The binder covers a patch of β-strands and adjoining loops on its target, a secretion system C-terminal sorting domain-containing protein from Sphingobacterium. This surface presents a mixture of nonpolar side chains, charged groups and exposed backbone.

Target sequence: MASSFPFSSTTHQYRISSVSKIDPIKDEKIITNVKVFYNPVAEQITMTFKLSKQNNVTIKVMDALGNEVLNLMNGSLEAGIQSLSFEANGKVTTGVYFVRVSSNAETVVKRISVR

The starting design is a 78-residue minibinder: SKEEDIKIFKEQMAKALAEFSKEALKAAKEDGSEEAYQEALRQIEKRMRMQKIFLEVLESDEGEDFRFKDDGIFSELN

Co-folded model of the target and the binder:
Amino acid sequence: MASSFPFSSTTHQYRISSVSKIDPIKDEKIITNVKVFYNPVAEQITMTFKLSKQNNVTIKVMDALGNEVLNLMNGSLEAGIQSLSFEANGKVTTGVYFVRVSSNAETVVKRISVR
Amino acid sequence: SKEEDIKIFKEQMAKALAEFSKEALKAAKEDGSEEAYQEALRQIEKRMRMQKIFLEVLESDEGEDFRFKDDGIFSELN
């Protein structure tokens, strides 16, 4: 972002149109601390995240066009730290994919690299 | 690395979108109707919007959760 931000007199900002990170002030953060990686030896997608409360969670893997490649999970999870592993079963090839973790309208997207 | 992932994704994106667009327009031409042509354009535009979101995910810091309000874009691809 090349725009100037020399405004020290205003402490609140919206960054919706700048496409930087989303400011969490207005959003309930049900899903936080998402980490995802691909383990090529085990052929597994492994992830951790925190849920602030019990909720339904959907986890999917998408290709570069946004098409679903894998549906990893759709179900209720309790509050707390989640540690999950999912079989890829040879359904991903070398490339970059995106993991979508959703609960209600909140969606977090992380990349994974398959090598 | 983040830079390698961006390069790989841009190559994947360009190839996948070109192939998708070619097939969508070919199918619309075989149909011949204006409605089929407009649907093909709408589908190509949806894929372009999705790829812009993914590029922003790639450009964000790895320690940050790229979070957004899902307006249905992912569910529209069925």

All structures and effects on binding described here are computed, not measured. Each mutant is built on and compared with the best design so far, called the template, and all mutations are in the binder.

## Mutant 1: D5L

Modeling suggests that with D5L, in helix 1, the binder retains its affinity. The aspartate forms salt bridges with target R111 and R115 and a hydrogen bond with S113, whereas leucine finds no lasting contact. Those polar bonds may barely repay the cost of stripping water from the charges. The template keeps D5.

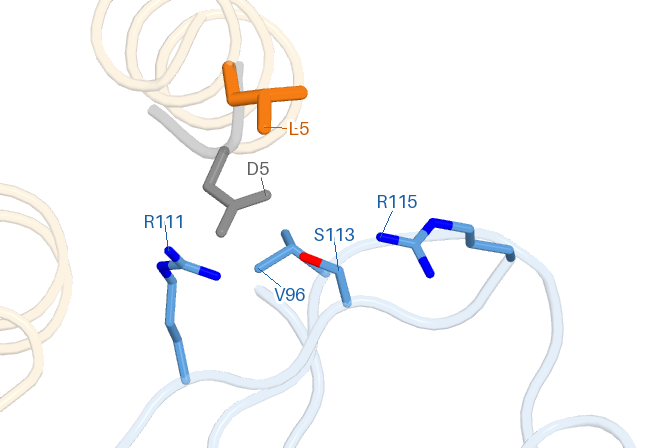
D5L beside target V96, R111, S113 and R115, with the old side chain gray, the new one orange and target residues blue. In every panel, a dashed line is a polar contact in that particular model; the description keeps to bonds found in a majority of the models.

## Mutant 2: L58M

L58M, in helix 2, is likely detrimental to binding. Leucine rests against target F98 and R111, and methionine keeps both while also reaching V96. Ordering the more flexible chain may cost more than the added contact returns, and L58 stays.

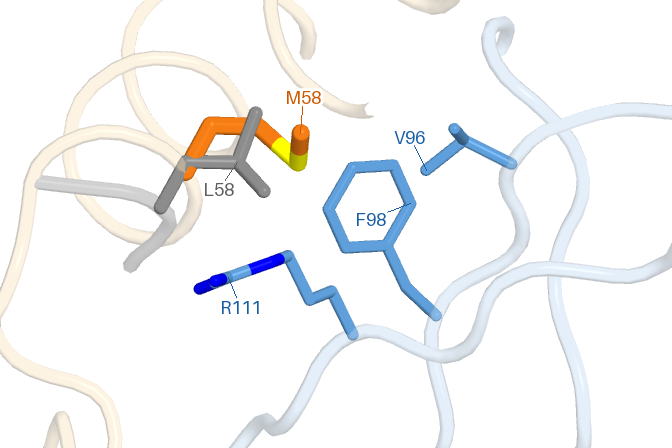
L58M with target V96, F98 and R111.

## Mutant 3: M13A

The binder with M13A, in helix 1, is predicted to outbind the template by a wide margin. Both residues only graze target A64. Elsewhere, binder D71 gains contact with target R100, while contacts with target T107 and A105 are lost. These changes do not explain so large a gain. The mutant becomes the template.

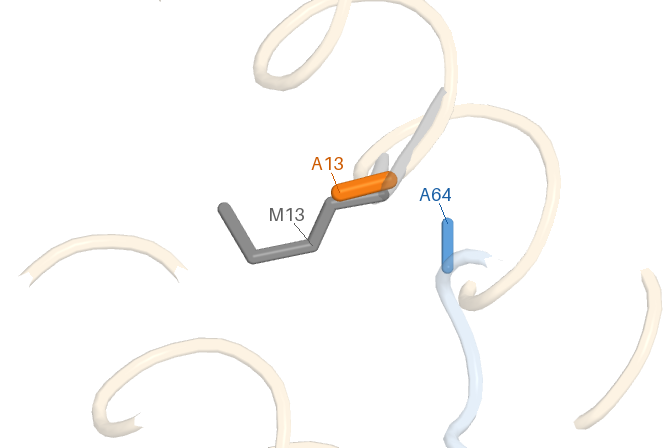
M13A beside target A64.

## Mutant 4: F66Q

For F66Q, in the loop after helix 2, we would expect binding on par with the template's. Either residue makes a main-chain hydrogen bond with the backbone of target V109. Such a bond needs no particular side chain, which probably makes the ring dispensable. The template is unchanged.

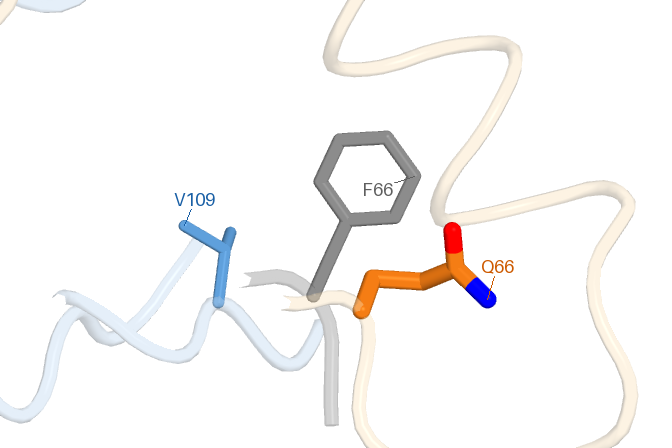
F66Q alongside target V109.

## Mutant 5: F9L

With F9L, in helix 1, predicted binding suffers. Phenylalanine spans target A64, V96 and F98, but leucine misses V96, and binder Q12 and F20 also lose nonpolar contacts. The broad ring seems better at seating the helix on this hydrophobic patch, and it is retained.

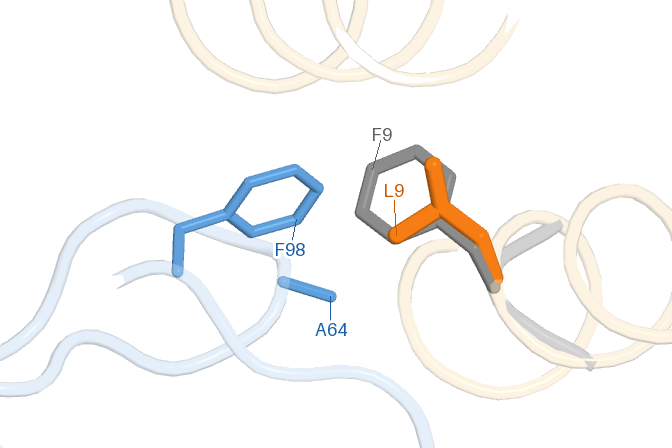
F9L with target A64 and F98, the old binder superimposed on the new pose.

## Mutant 6: F54M and N78H

Modeling suggests that F54M and N78H together lower affinity. In helix 2, F54 lies against target M62, A64, G66 and F98, and methionine gives up G66. At the binder's C-terminus, histidine trades a hydrogen bond to the backbone of target E68 for one to R100. Either mutation could be responsible, and neither is kept.

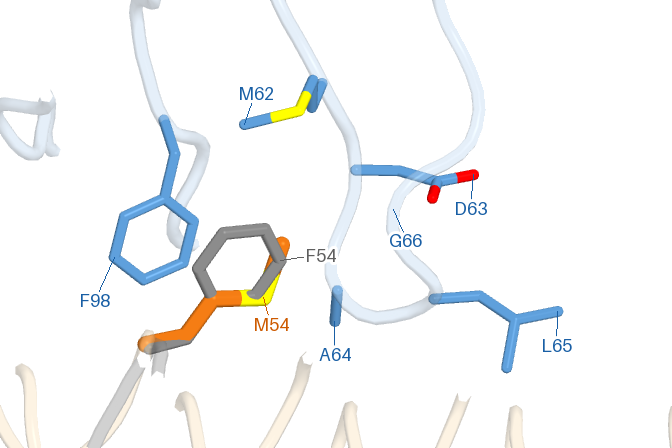
F54M among target M62, A64, G66 and F98.

## Mutant 7: F54G

F54G is likely to be severely detrimental to binding. Glycine leaves only a faint contact with target F98, and hydrogen bonds from binder Q51 and E62 to the target backbone disappear. Removing the ring probably opens a cavity in the hydrophobic center of the interface. The template keeps F54.

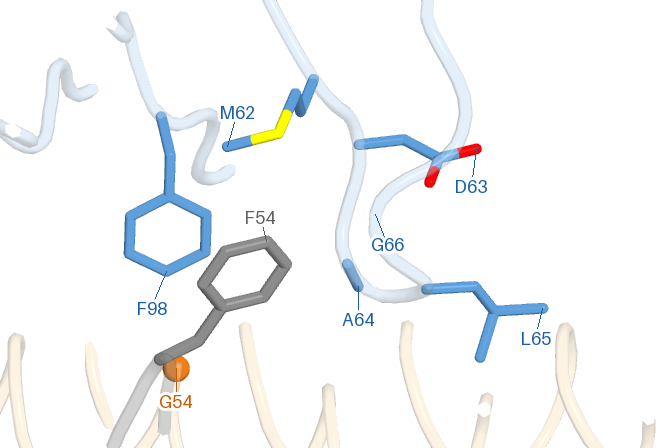
F54G with target M62, A64, G66 and F98.

## Mutant 8: F54I

The binder with F54I is predicted to fall far short of the template. Isoleucine reaches only target F98, the binder shifts, and its F9 and Q12 lose contacts with target V96 and G95. Hydrophobicity alone appears insufficient, since a short, β-branched chain cannot cover the same area as a ring. Again F54 stays.

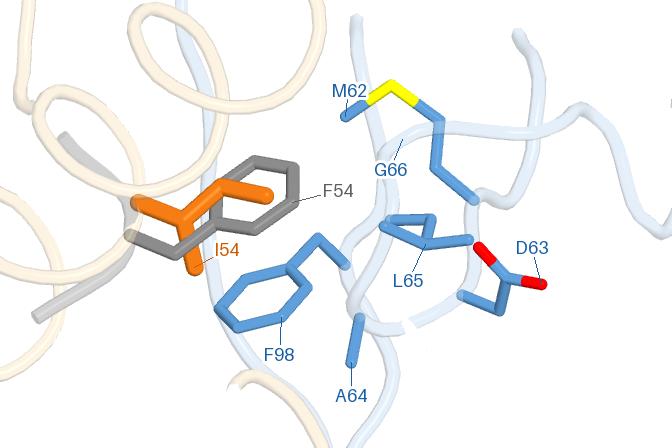
F54I facing target M62, A64, G66 and F98.

## Mutant 9: M48I

For M48I, in helix 2, we would expect binding much like the template's. Neither residue makes sustained contact with the target, so this exchange of nonpolar side chains has little apparent bearing on the interface. It is not carried forward.

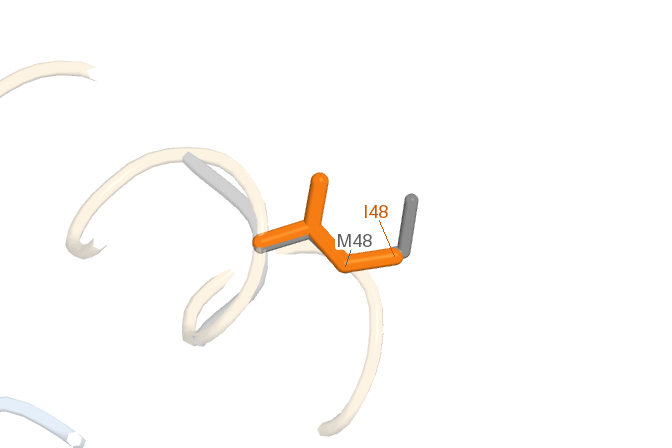
M48I, the old binder superimposed on the new pose, with no target residue near enough to draw.

## Mutant 10: R47E

With R47E, also in helix 2, computed binding suffers greatly. Arginine lies against target L65, which glutamate only brushes. The binder shifts, and its Q51 loses a hydrogen bond to the backbone of target A64. Arginine's long aliphatic stem may suit the leucine better than a shorter acidic chain does, although charge reversal could also contribute. R47 is retained.

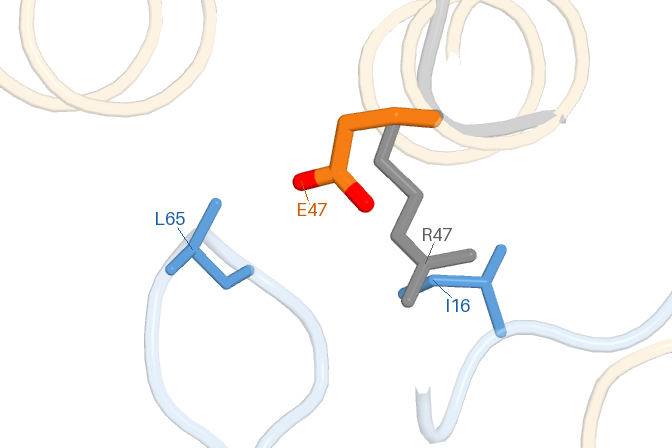
R47E with target I16 and L65, the old binder superimposed on the new pose.

## Mutant 11: A13F and F68Q

Modeling suggests that the binder holds its affinity with A13F and F68Q. The new ring in helix 1 engages target A64 and L65. In the binder's loop, glutamine preserves the backbone bond with target T107 but loses contact with V109. The effects may cancel, or both may be small. Neither mutation is adopted.

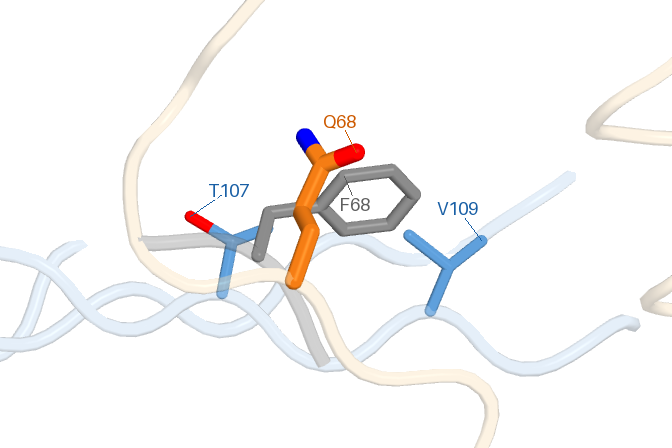
F68Q beside target T107 and V109.

## Mutant 12: F20I

F20I, in helix 1, is likely very harmful to binding. Both residues touch target L65, so the local contact does not explain the loss. Farther along the helix, however, binder F9 and Q12 lose their packing against target V96, suggesting that the ring helps position the whole helix. F20 stays.

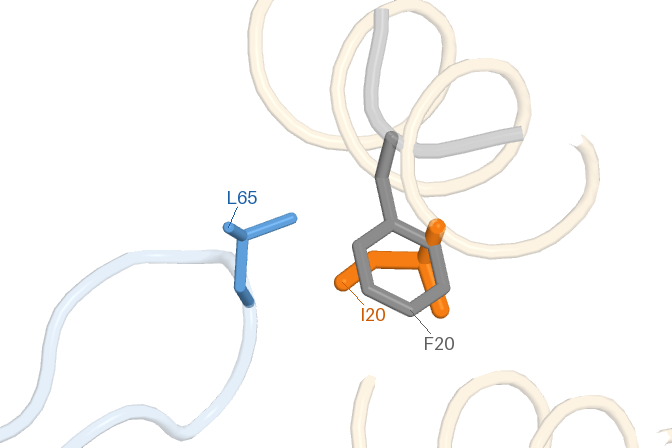
F20I next to target L65.

## Mutant 13: A16I and L17F

The binder with A16I and L17F is predicted to match the template. Both helix 1 positions contact target L65 before and after. Binder M50 and Q51 now join them, but Q51 loses its hydrogen bond to target A64. More bulk around this leucine seems to bring no net benefit, and the template is unchanged.

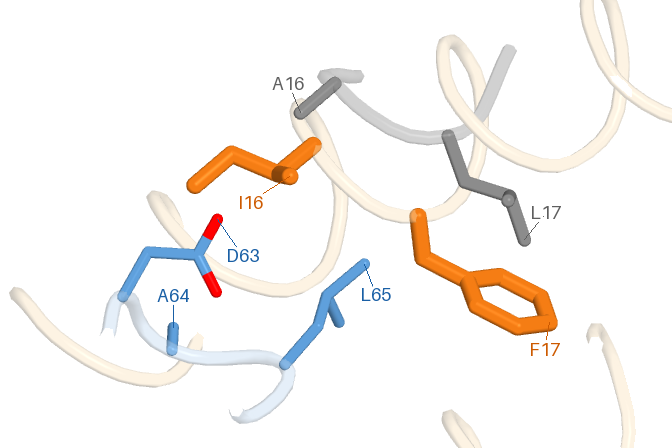
A16I and L17F with target D63, A64 and L65.

## Mutant 14: N78F

For N78F, we would expect weaker binding than the template's. The terminal residue exchanges its hydrogen bond to the backbone of target E68 for contact with G66, while binder D71 loses contacts with target R100 and S102. The new nonpolar contact apparently fails to make up for these losses. N78 is kept.

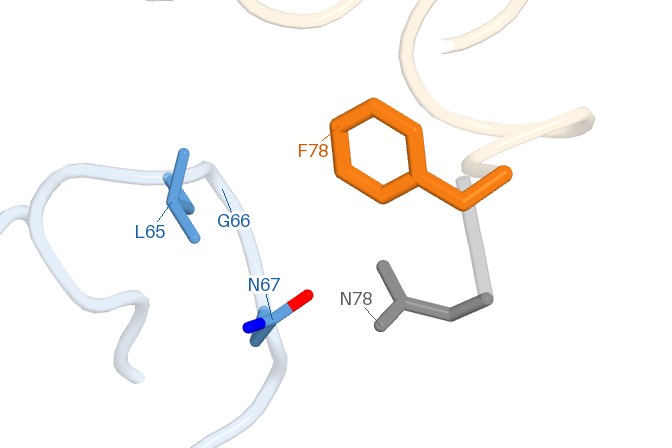
N78F near target L65, G66 and N67, the old binder superimposed on the new pose.

## Mutant 15: F68V

With F68V, predicted binding improves. Valine preserves both the backbone bond with target T107 and the contact with V109. Elsewhere, binder E4 gains a salt bridge and R47 a hydrogen bond, while binder D65 and D71 lose salt bridges. Valine favors an extended backbone, which may help this loop pair with the target strand. F68V joins M13A in the template.

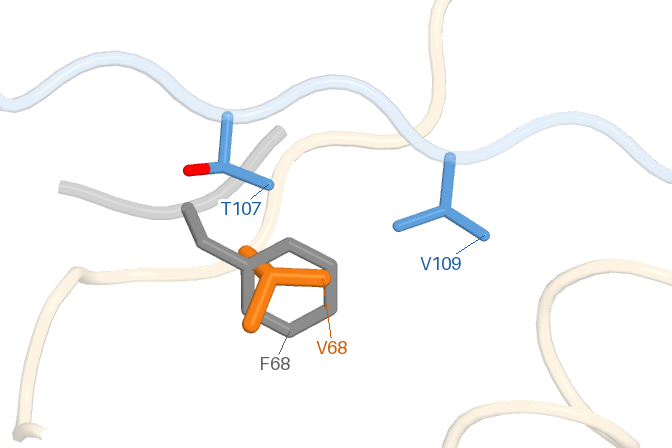
F68V alongside target T107 and V109.

## Mutant 16: M50V and D71P

Modeling suggests that the binder gains affinity with M50V and D71P. Position 50, in helix 2, only skims target L65 and G66 either way. In helix 3, proline meets target T107 where aspartate had no stable partner, and binder F74 now reaches target V109. Proline may steady this segment, but the two mutations' effects cannot be separated. Both enter the template.

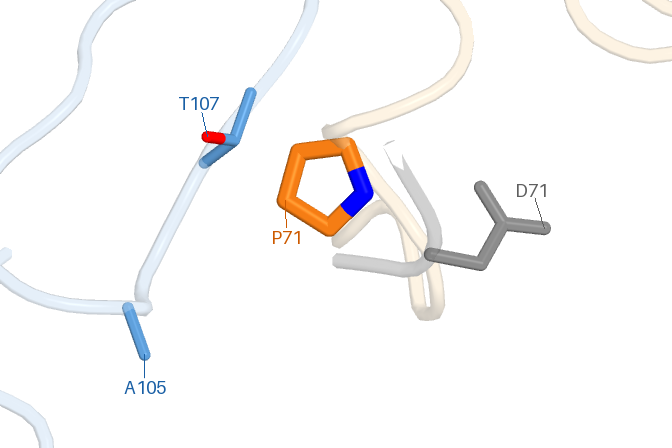
D71P with target A105 and T107, the old binder superimposed on the new pose.

## Mutant 17: F20G and R47K

The combination of F20G and R47K is likely detrimental to binding. Glycine abandons target L65. Lysine still touches that leucine but lacks arginine's hydrogen bonds to its backbone and to target N67. Either change could loosen the hold on this target loop, and neither is kept.

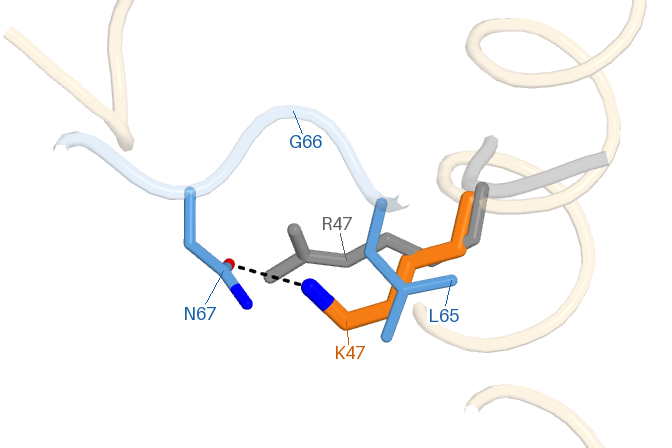
R47K beside target L65, G66 and N67.

## Mutant 18: D65I

The binder with the loop mutation D65I is expected to underperform the template. Aspartate nestles against target T32, N33, V34 and V108, hydrogen bonding to the backbone of N33 and V34. Isoleucine merely grazes target V108 and V109. Its side chain cannot accept hydrogen bonds, which probably accounts for the loss. D65 stays.

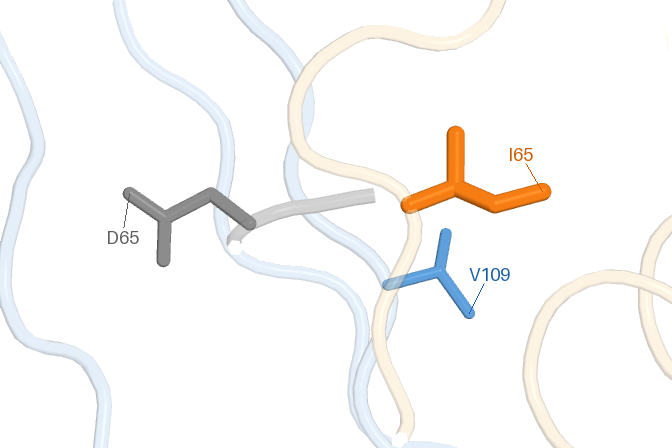
D65I near target V109, the old binder superimposed on the new pose.

## Mutant 19: E62D

With E62D, in the same loop, computed binding is essentially unaffected. Both acids form a salt bridge with target R111 and use their backbone to hydrogen bond with target K110, so the shorter reach appears sufficient. The template keeps E62.

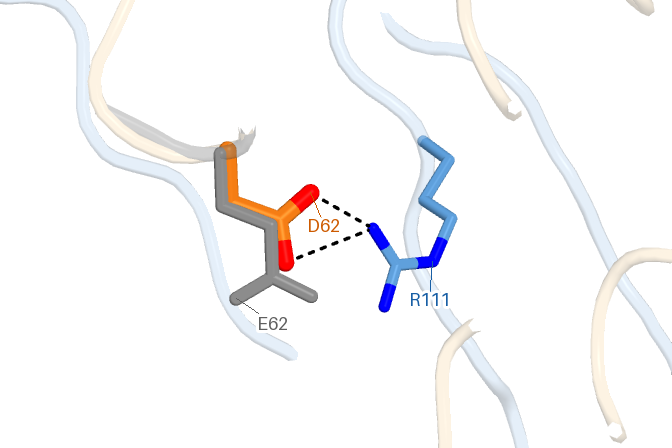
E62D with target R111.

## The final template and its target

The best design of the series is mutant 16, which carries M13A, M50V, F68V and D71P. It is predicted to bind far better than the starting design, and its interface is modeled with confidence.

Final sequence: SKEEDIKIFKEQAAKALAEFSKEALKAAKEDGSEEAYQEALRQIEKRMRVQKIFLEVLESDEGEDFRVKDPGIFSELN

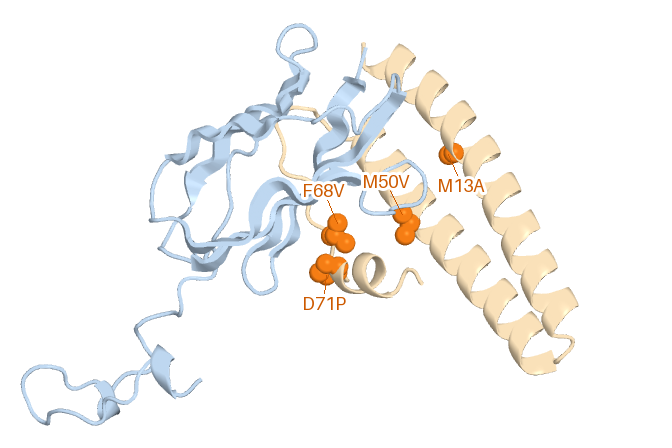
The final complex, with the target pale blue, the binder pale orange and side chains that differ from the start as orange spheres.

The predictions favor a binder that covers the hydrophobic surface formed by target M62, A64, L65, V96 and F98. Phenylalanine is preferred at binder positions 9, 20 and 54, with leucine at 58. Around this core, they favor binder R47, which lies along target L65 and bonds to its loop, and binder D65, which bonds to the backbone of target N33 and V34.

Along the target strand bearing T107 and V109, the binder pairs through its main chain. Its position 66 tolerates glutamine, and 68 does better with valine than with phenylalanine. Proline at 71 is favored in combination with valine at 50, and alanine is much preferred to methionine at 13, for reasons the contacts do not reveal.

The changes to avoid, by these predictions, are replacing the core rings with aliphatic residues or glycine, placing an acid at binder position 47, and exchanging the hydrogen-bonding side chains at 65 or 78 for hydrophobic ones. Extra bulk at binder positions 16 and 17 brings no expected gain, and the salt bridges of D5 appear dispensable.